# Fitting a nanobody to a greasy patch with an acidic rim

How can a binder cover exposed hydrophobic side chains while satisfying the carboxylates beside them? Burying the former is favorable, but burying an unpartnered charge is costly. This is the problem posed by a largely helical site on a DUF2249 domain-containing protein from Pseudomonadota. Every verdict on binding here comes from a computed assessment of a modelled interface, so neither structures nor outcomes are measured.

Target sequence: MTHPKTPHVVDARYMEPPEPFVATMEMLDTLKEGEKMLLLLFREPHPLYKVLRQNGHDYEVEQVADGTFEILISR

Starting nanobody: QLQLVESGGGLVQAGGSLRLSCTASGSTSSMGWFRQGPGKEREFVAVIIIISGITYYVDSVKGRFTISRDNAKNTLYLQMNSLKSEDTAVYYCAARDPANGGYTYWGKGTRVTVSS

Numbering runs sequentially along each chain, with no antibody scheme. Initially, binder F34, F44, V47, I49, I54 and Y56 cover the patch around target P18, F21, V22 and M25. Binder R96 forms salt bridges with target E19 and E26, and binder S29 hydrogen-bonds to the latter. Each candidate makes replacements in the current lead, the best nanobody so far, and they carry forward only if it takes over.

## The hydrophobic patch and its borders

What does I54F+T55A+Y103P do to the starting nanobody?

Prediction: It gives a poorer predicted binder. Binder I54 originally rests against target F21 and N55, while the other two positions only graze the patch. The candidate cannot be placed reliably, so its contacts are unknown.

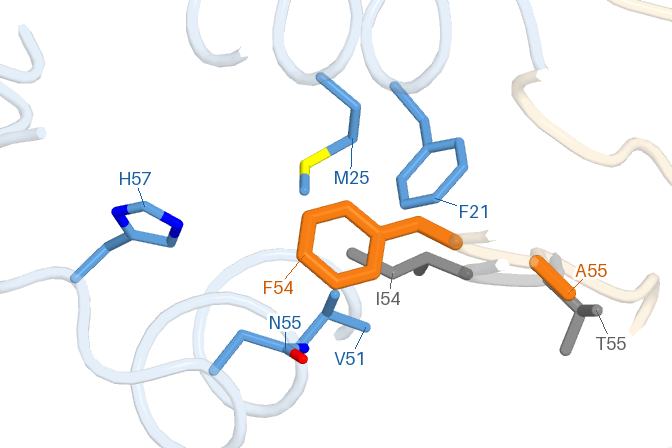
I54F+T55A near target F21, M25 and N55, with old side chains gray, new ones orange and target residues blue. Only one of the repeated predictions is pictured each time, with dashes for its possible hydrogen bonds; the text counts only contacts that most of the models share.

How does V47L+Y103L fare?

Prediction: Predicted affinity is lower. Binder V47 sits among target P18, F21 and V22. Leucine is also hydrophobic but longer and may crowd that spot, although no dependable structure confirms this and Y103L could be responsible.

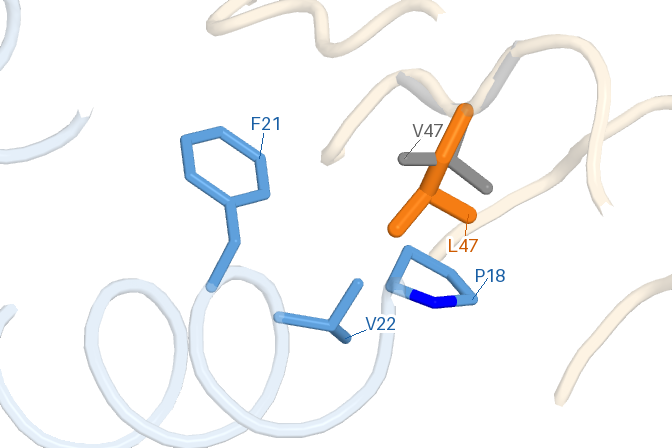
V47L overlaid on the current lead's pose, beside target P18, F21 and V22.

What follows from I54Q+R96L?

Prediction: This is a far poorer predicted binder, with no trustworthy binding mode. Leucine cannot reproduce arginine's salt bridges to target E19 and E26, and glutamine puts a polar group where isoleucine meets target F21. Either could matter.

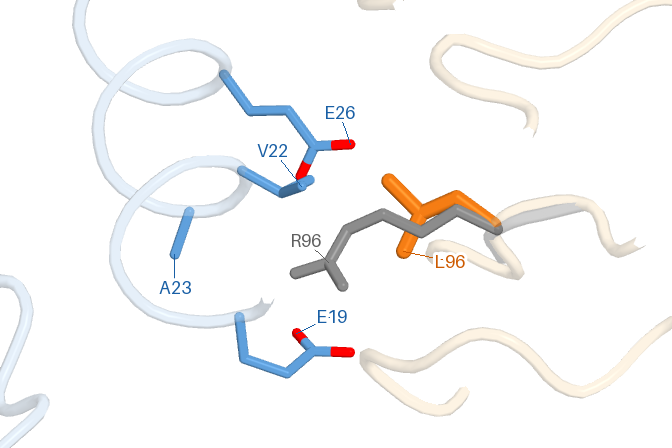
R96L overlaid on the current lead's pose, beside target E19, V22 and E26.

And I54M+Y103R?

Prediction: Predicted affinity is much lower. A flexible methionine replaces the branched side chain against target F21, and arginine replaces a ring that skims target P18, E19 and V22. The new geometry is uncertain, but adding positive charge near an acid evidently guarantees nothing.

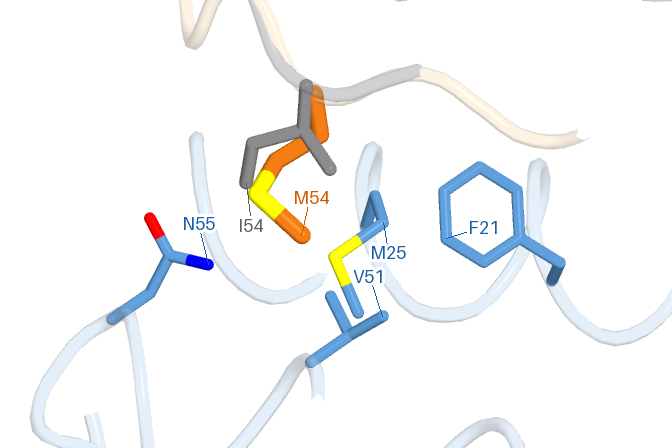
I54M overlaid on the current lead's pose, beside target F21, V51 and N55.

## The flank from target M25 to D29

Where does S30K+I49L leave the design?

Prediction: It becomes a far poorer predicted binder. In the current lead, S30 lies at the edge of target V22 and E26, while I49 covers target F21, V22 and M25. Lysine's bulk or leucine's different branching may spoil the fit, but no reliable model settles this.

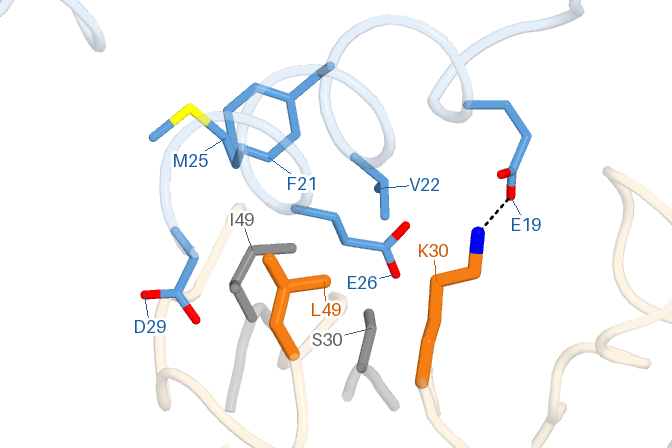
S30K+I49L near target F21, V22, M25 and E26.

What about I51R+S52Y+T55L?

Prediction: Predicted affinity is about the same, and the replacements are dropped. Previously marginal contacts with target D29 become a salt bridge from binder R51 and a hydrogen bond from binder Y52. Meanwhile, binder V47 loses target F21, and binder I54 trades target N55 for V51. Gains at the rim may be offset on the patch.

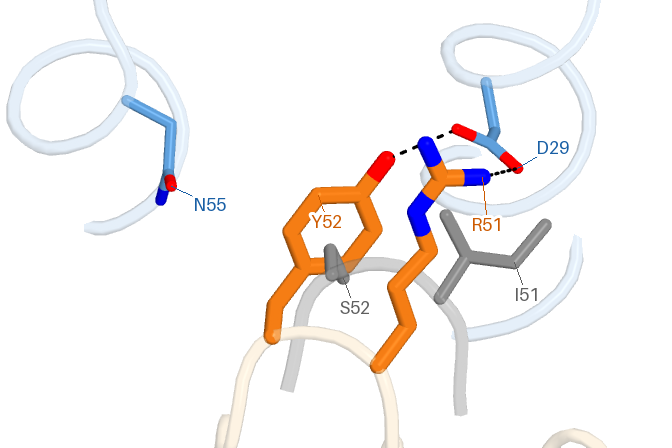
I51R+S52Y near target D29 and N55.

What happens with I49L+G101S+Y103P?

Prediction: The result is a much poorer predicted binder that has no dependable pose. Of the original residues, only binder I49 makes substantial target contact. Besides altering it, the candidate removes a glycine and adds a proline, which could distort the third binding loop.

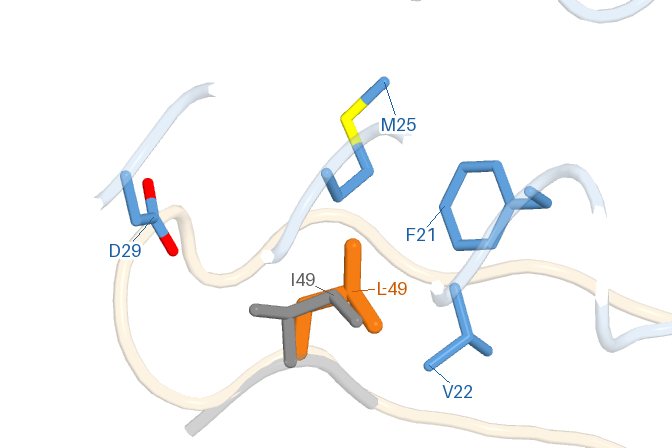
I49L overlaid on the current lead's pose, beside target F21, V22 and M25.

## The acidic rim

How does I49V+R96K+G102L compare?

Prediction: Predicted affinity is essentially unchanged, so the current lead stays. Binder V49 keeps target V22 but loses F21 and M25. Binder K96 retains the salt bridge to target E26 alone, and binder L102, like glycine, only brushes target E19. The contacts do not explain why these losses cost so little.

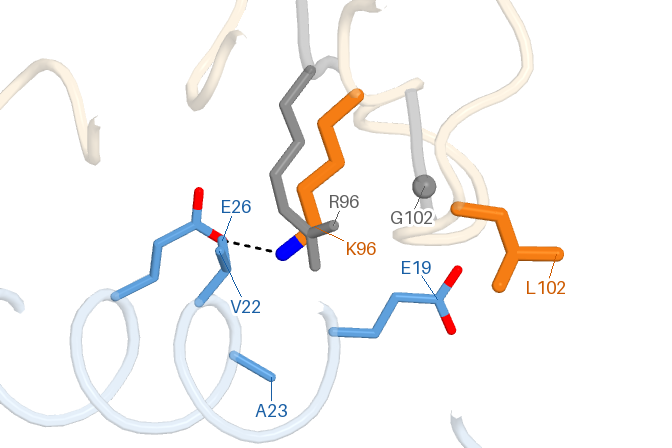
R96K+G102L near target E19, V22 and E26.

What is the effect of S29K+I49K+Y56L?

Prediction: Predicted affinity is lower. Binder K49 gains a salt bridge to target D29 and keeps M25, but gives up F21 and V22. Binder K29 loses serine's hydrogen bond to target E26, and binder L56 no longer reaches target P18. The new ion pair apparently cannot repay these losses.

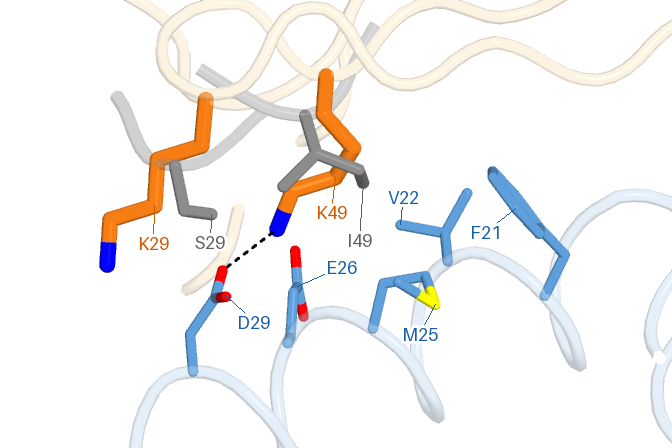
S29K+I49K near target M25, E26 and D29.

How does the interface take S52R+Y56R?

Prediction: The candidate is a poorer predicted binder, and its placement is unresolved. Binder S52 only grazes target D29, but binder Y56 lies against target P18, F21 and P47. Those nonpolar rings plausibly suit tyrosine better than arginine.

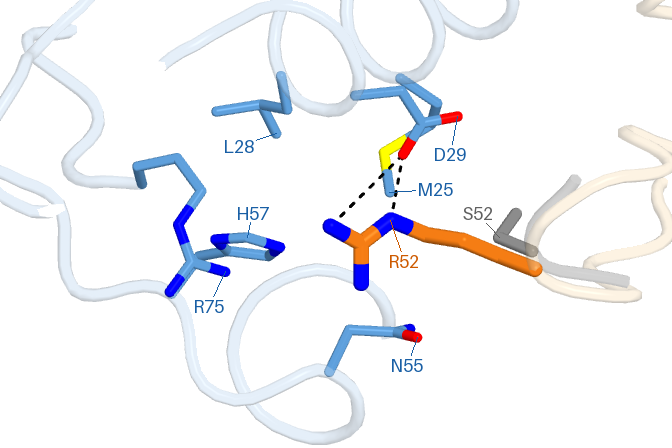
S52R near target M25, D29 and R75.

What comes of S30R+S52H?

Prediction: Predicted affinity is far lower. Both binder serines make only light contact, one with target V22 and E26, the other with target D29. Larger residues may not fit, though without a credible pose this remains a guess.

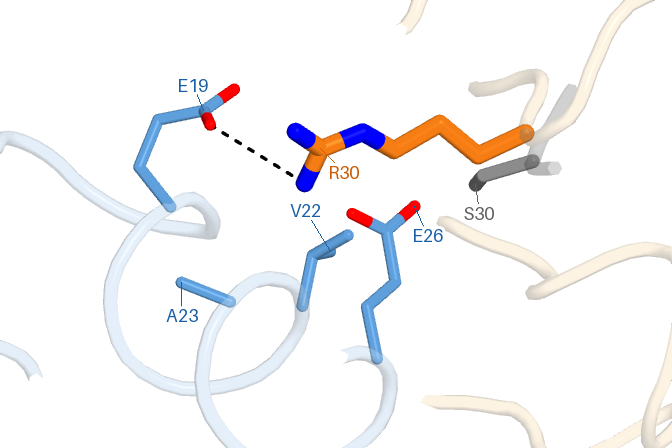
S30R near target E19, V22 and E26.

And S30F+I54T+R96V?

Prediction: This makes a poorer predicted binder, with uncertain contacts. Valine cannot form arginine's salt bridges, threonine offers target F21 less hydrocarbon, and phenylalanine adds bulk near target E26. Their effects cannot be separated.

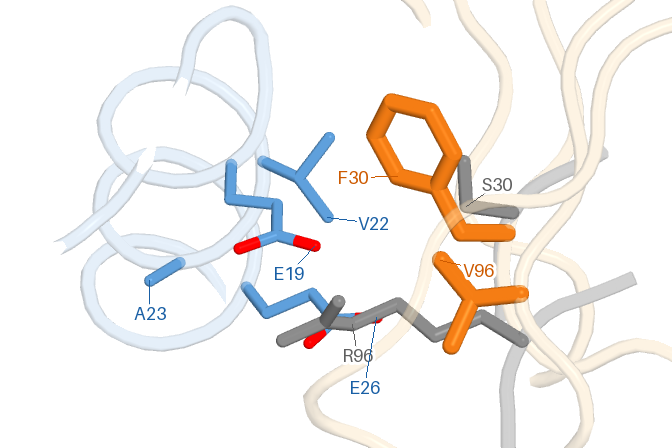
S30F+R96V near target E19, V22 and E26.

## The helix face from target E19 to E26

What does I49V+G102Y+Y103F bring?

Prediction: The candidate is a far better predicted binder and becomes the current lead. Binder Y102 lies against target E19, which glycine hardly reaches. Binder F103 turns glancing contacts into close ones with target P18 and E19, including a backbone hydrogen bond to the latter. Binder S30 gains a hydrogen bond to target E26, while binder V49 retains only target M25. The aromatic pair may seat the loop more snugly, but no replacement is tested alone.

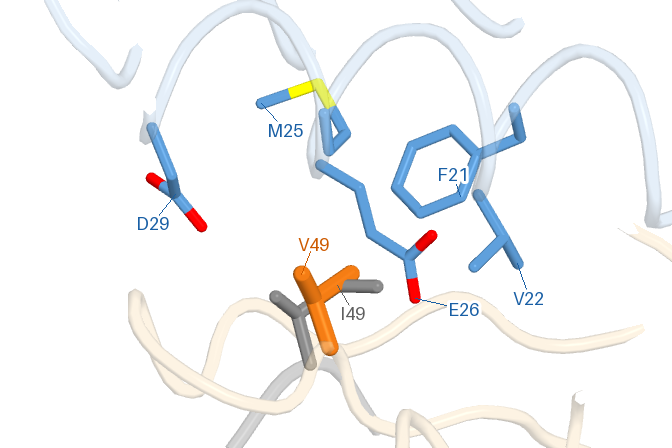
I49V near target F21, V22 and M25.

What does adding I50V+D97Q do?

Prediction: Predicted affinity is higher, and both replacements join the current lead. Binder position 50 loses a faint contact with target E26, and position 97 has no consistent target contact before or after. Binder S30, however, adds a backbone hydrogen bond to target E26, suggesting an indirect effect on loop positioning.

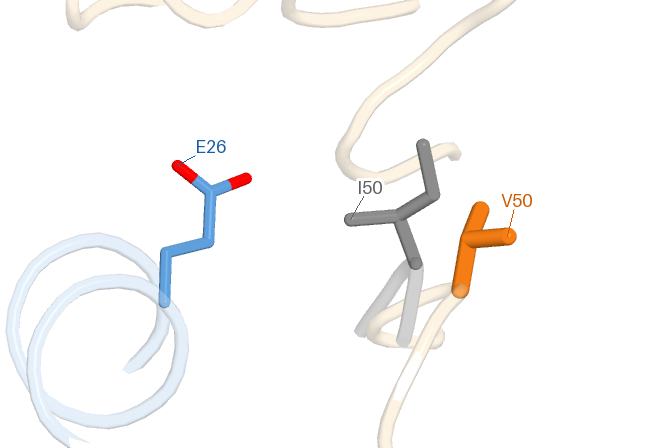
I50V near target E26.

How does S30G+S52L turn out?

Prediction: Predicted affinity is much lower. Binder G30 loses serine's hydrogen bonds to target E26, while binder L52 merely skims target M25 and D29. Binder V47 gains target F21, but binder I51, R96 and Y102 lose close packing with target D29, E26 and M15, respectively. Removing the serine at position 30 may loosen the wider interface.

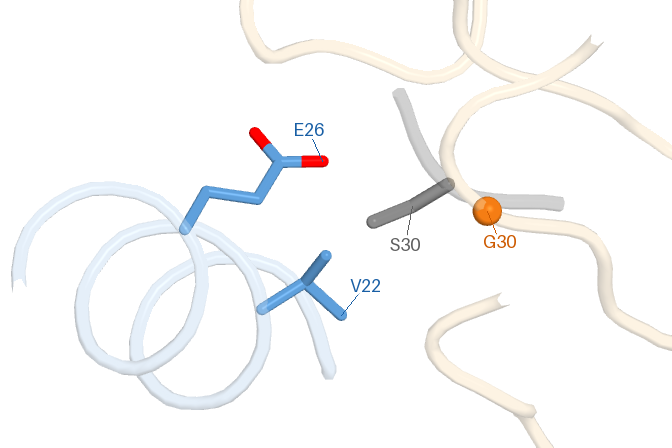
S30G near target V22 and E26.

What results from R96Y+Y102W?

Prediction: It is a poorer predicted binder. Binder Y96 contacts target V22, A23 and E26 but forfeits the salt bridges, and binder W102 keeps target E19 while losing tyrosine's contact with target M15. Contacts across the patch also shuffle, and binder S52 gains a backbone hydrogen bond to target D29. The lost charge pairing is a plausible cause.

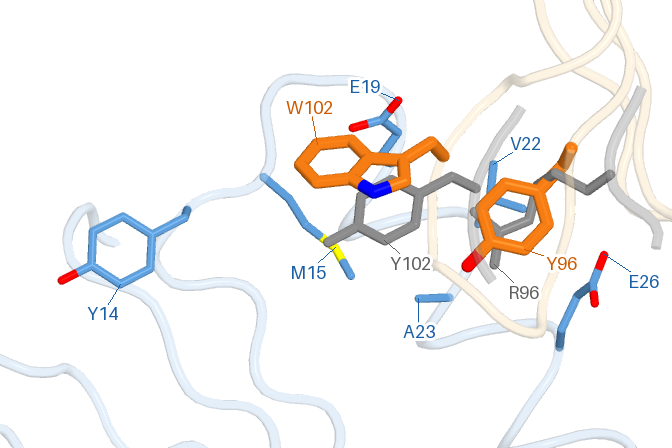
R96Y+Y102W near target M15, E19, A23 and E26.

## The whole interface

The best design carries I49V+I50V+D97Q+G102Y+Y103F. It is a far better predicted binder than the start, with a confidently modelled interface.

Final nanobody: QLQLVESGGGLVQAGGSLRLSCTASGSTSSMGWFRQGPGKEREFVAVIVVISGITYYVDSVKGRFTISRDNAKNTLYLQMNSLKSEDTAVYYCAARQPANGYFTYWGKGTRVTVSS

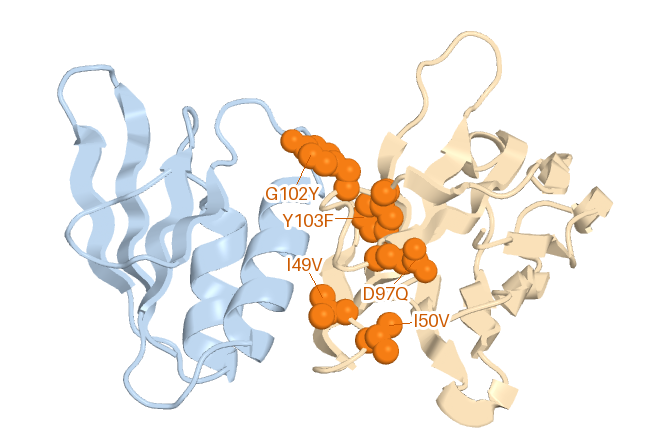
The final complex, with the target pale blue, the binder pale orange and side chains that differ from the start as orange spheres.

The predictions favor hydrophobic cover for target P18, F21, V22 and M25, supplied by binder F34, F44, V47, V49, I54 and Y56. At the rim, they favor small hydrogen-bonding residues at binder positions 29 and 30 for target E26, and a positive residue at 96, where arginine reaches both target E19 and E26. They also favor aromatics at binder 102 and 103 around target E19, with V50 and Q97 perhaps helping indirectly.

They disfavor candidates that neutralize binder position 96, swap S30 for glycine or something bulky, put proline at 103, or replace I54 or Y56. New salt bridges to target D29 bring no net predicted gain when patch contacts are lost alongside them. Because replacements always arrive in groups, each of these preferences is an inference.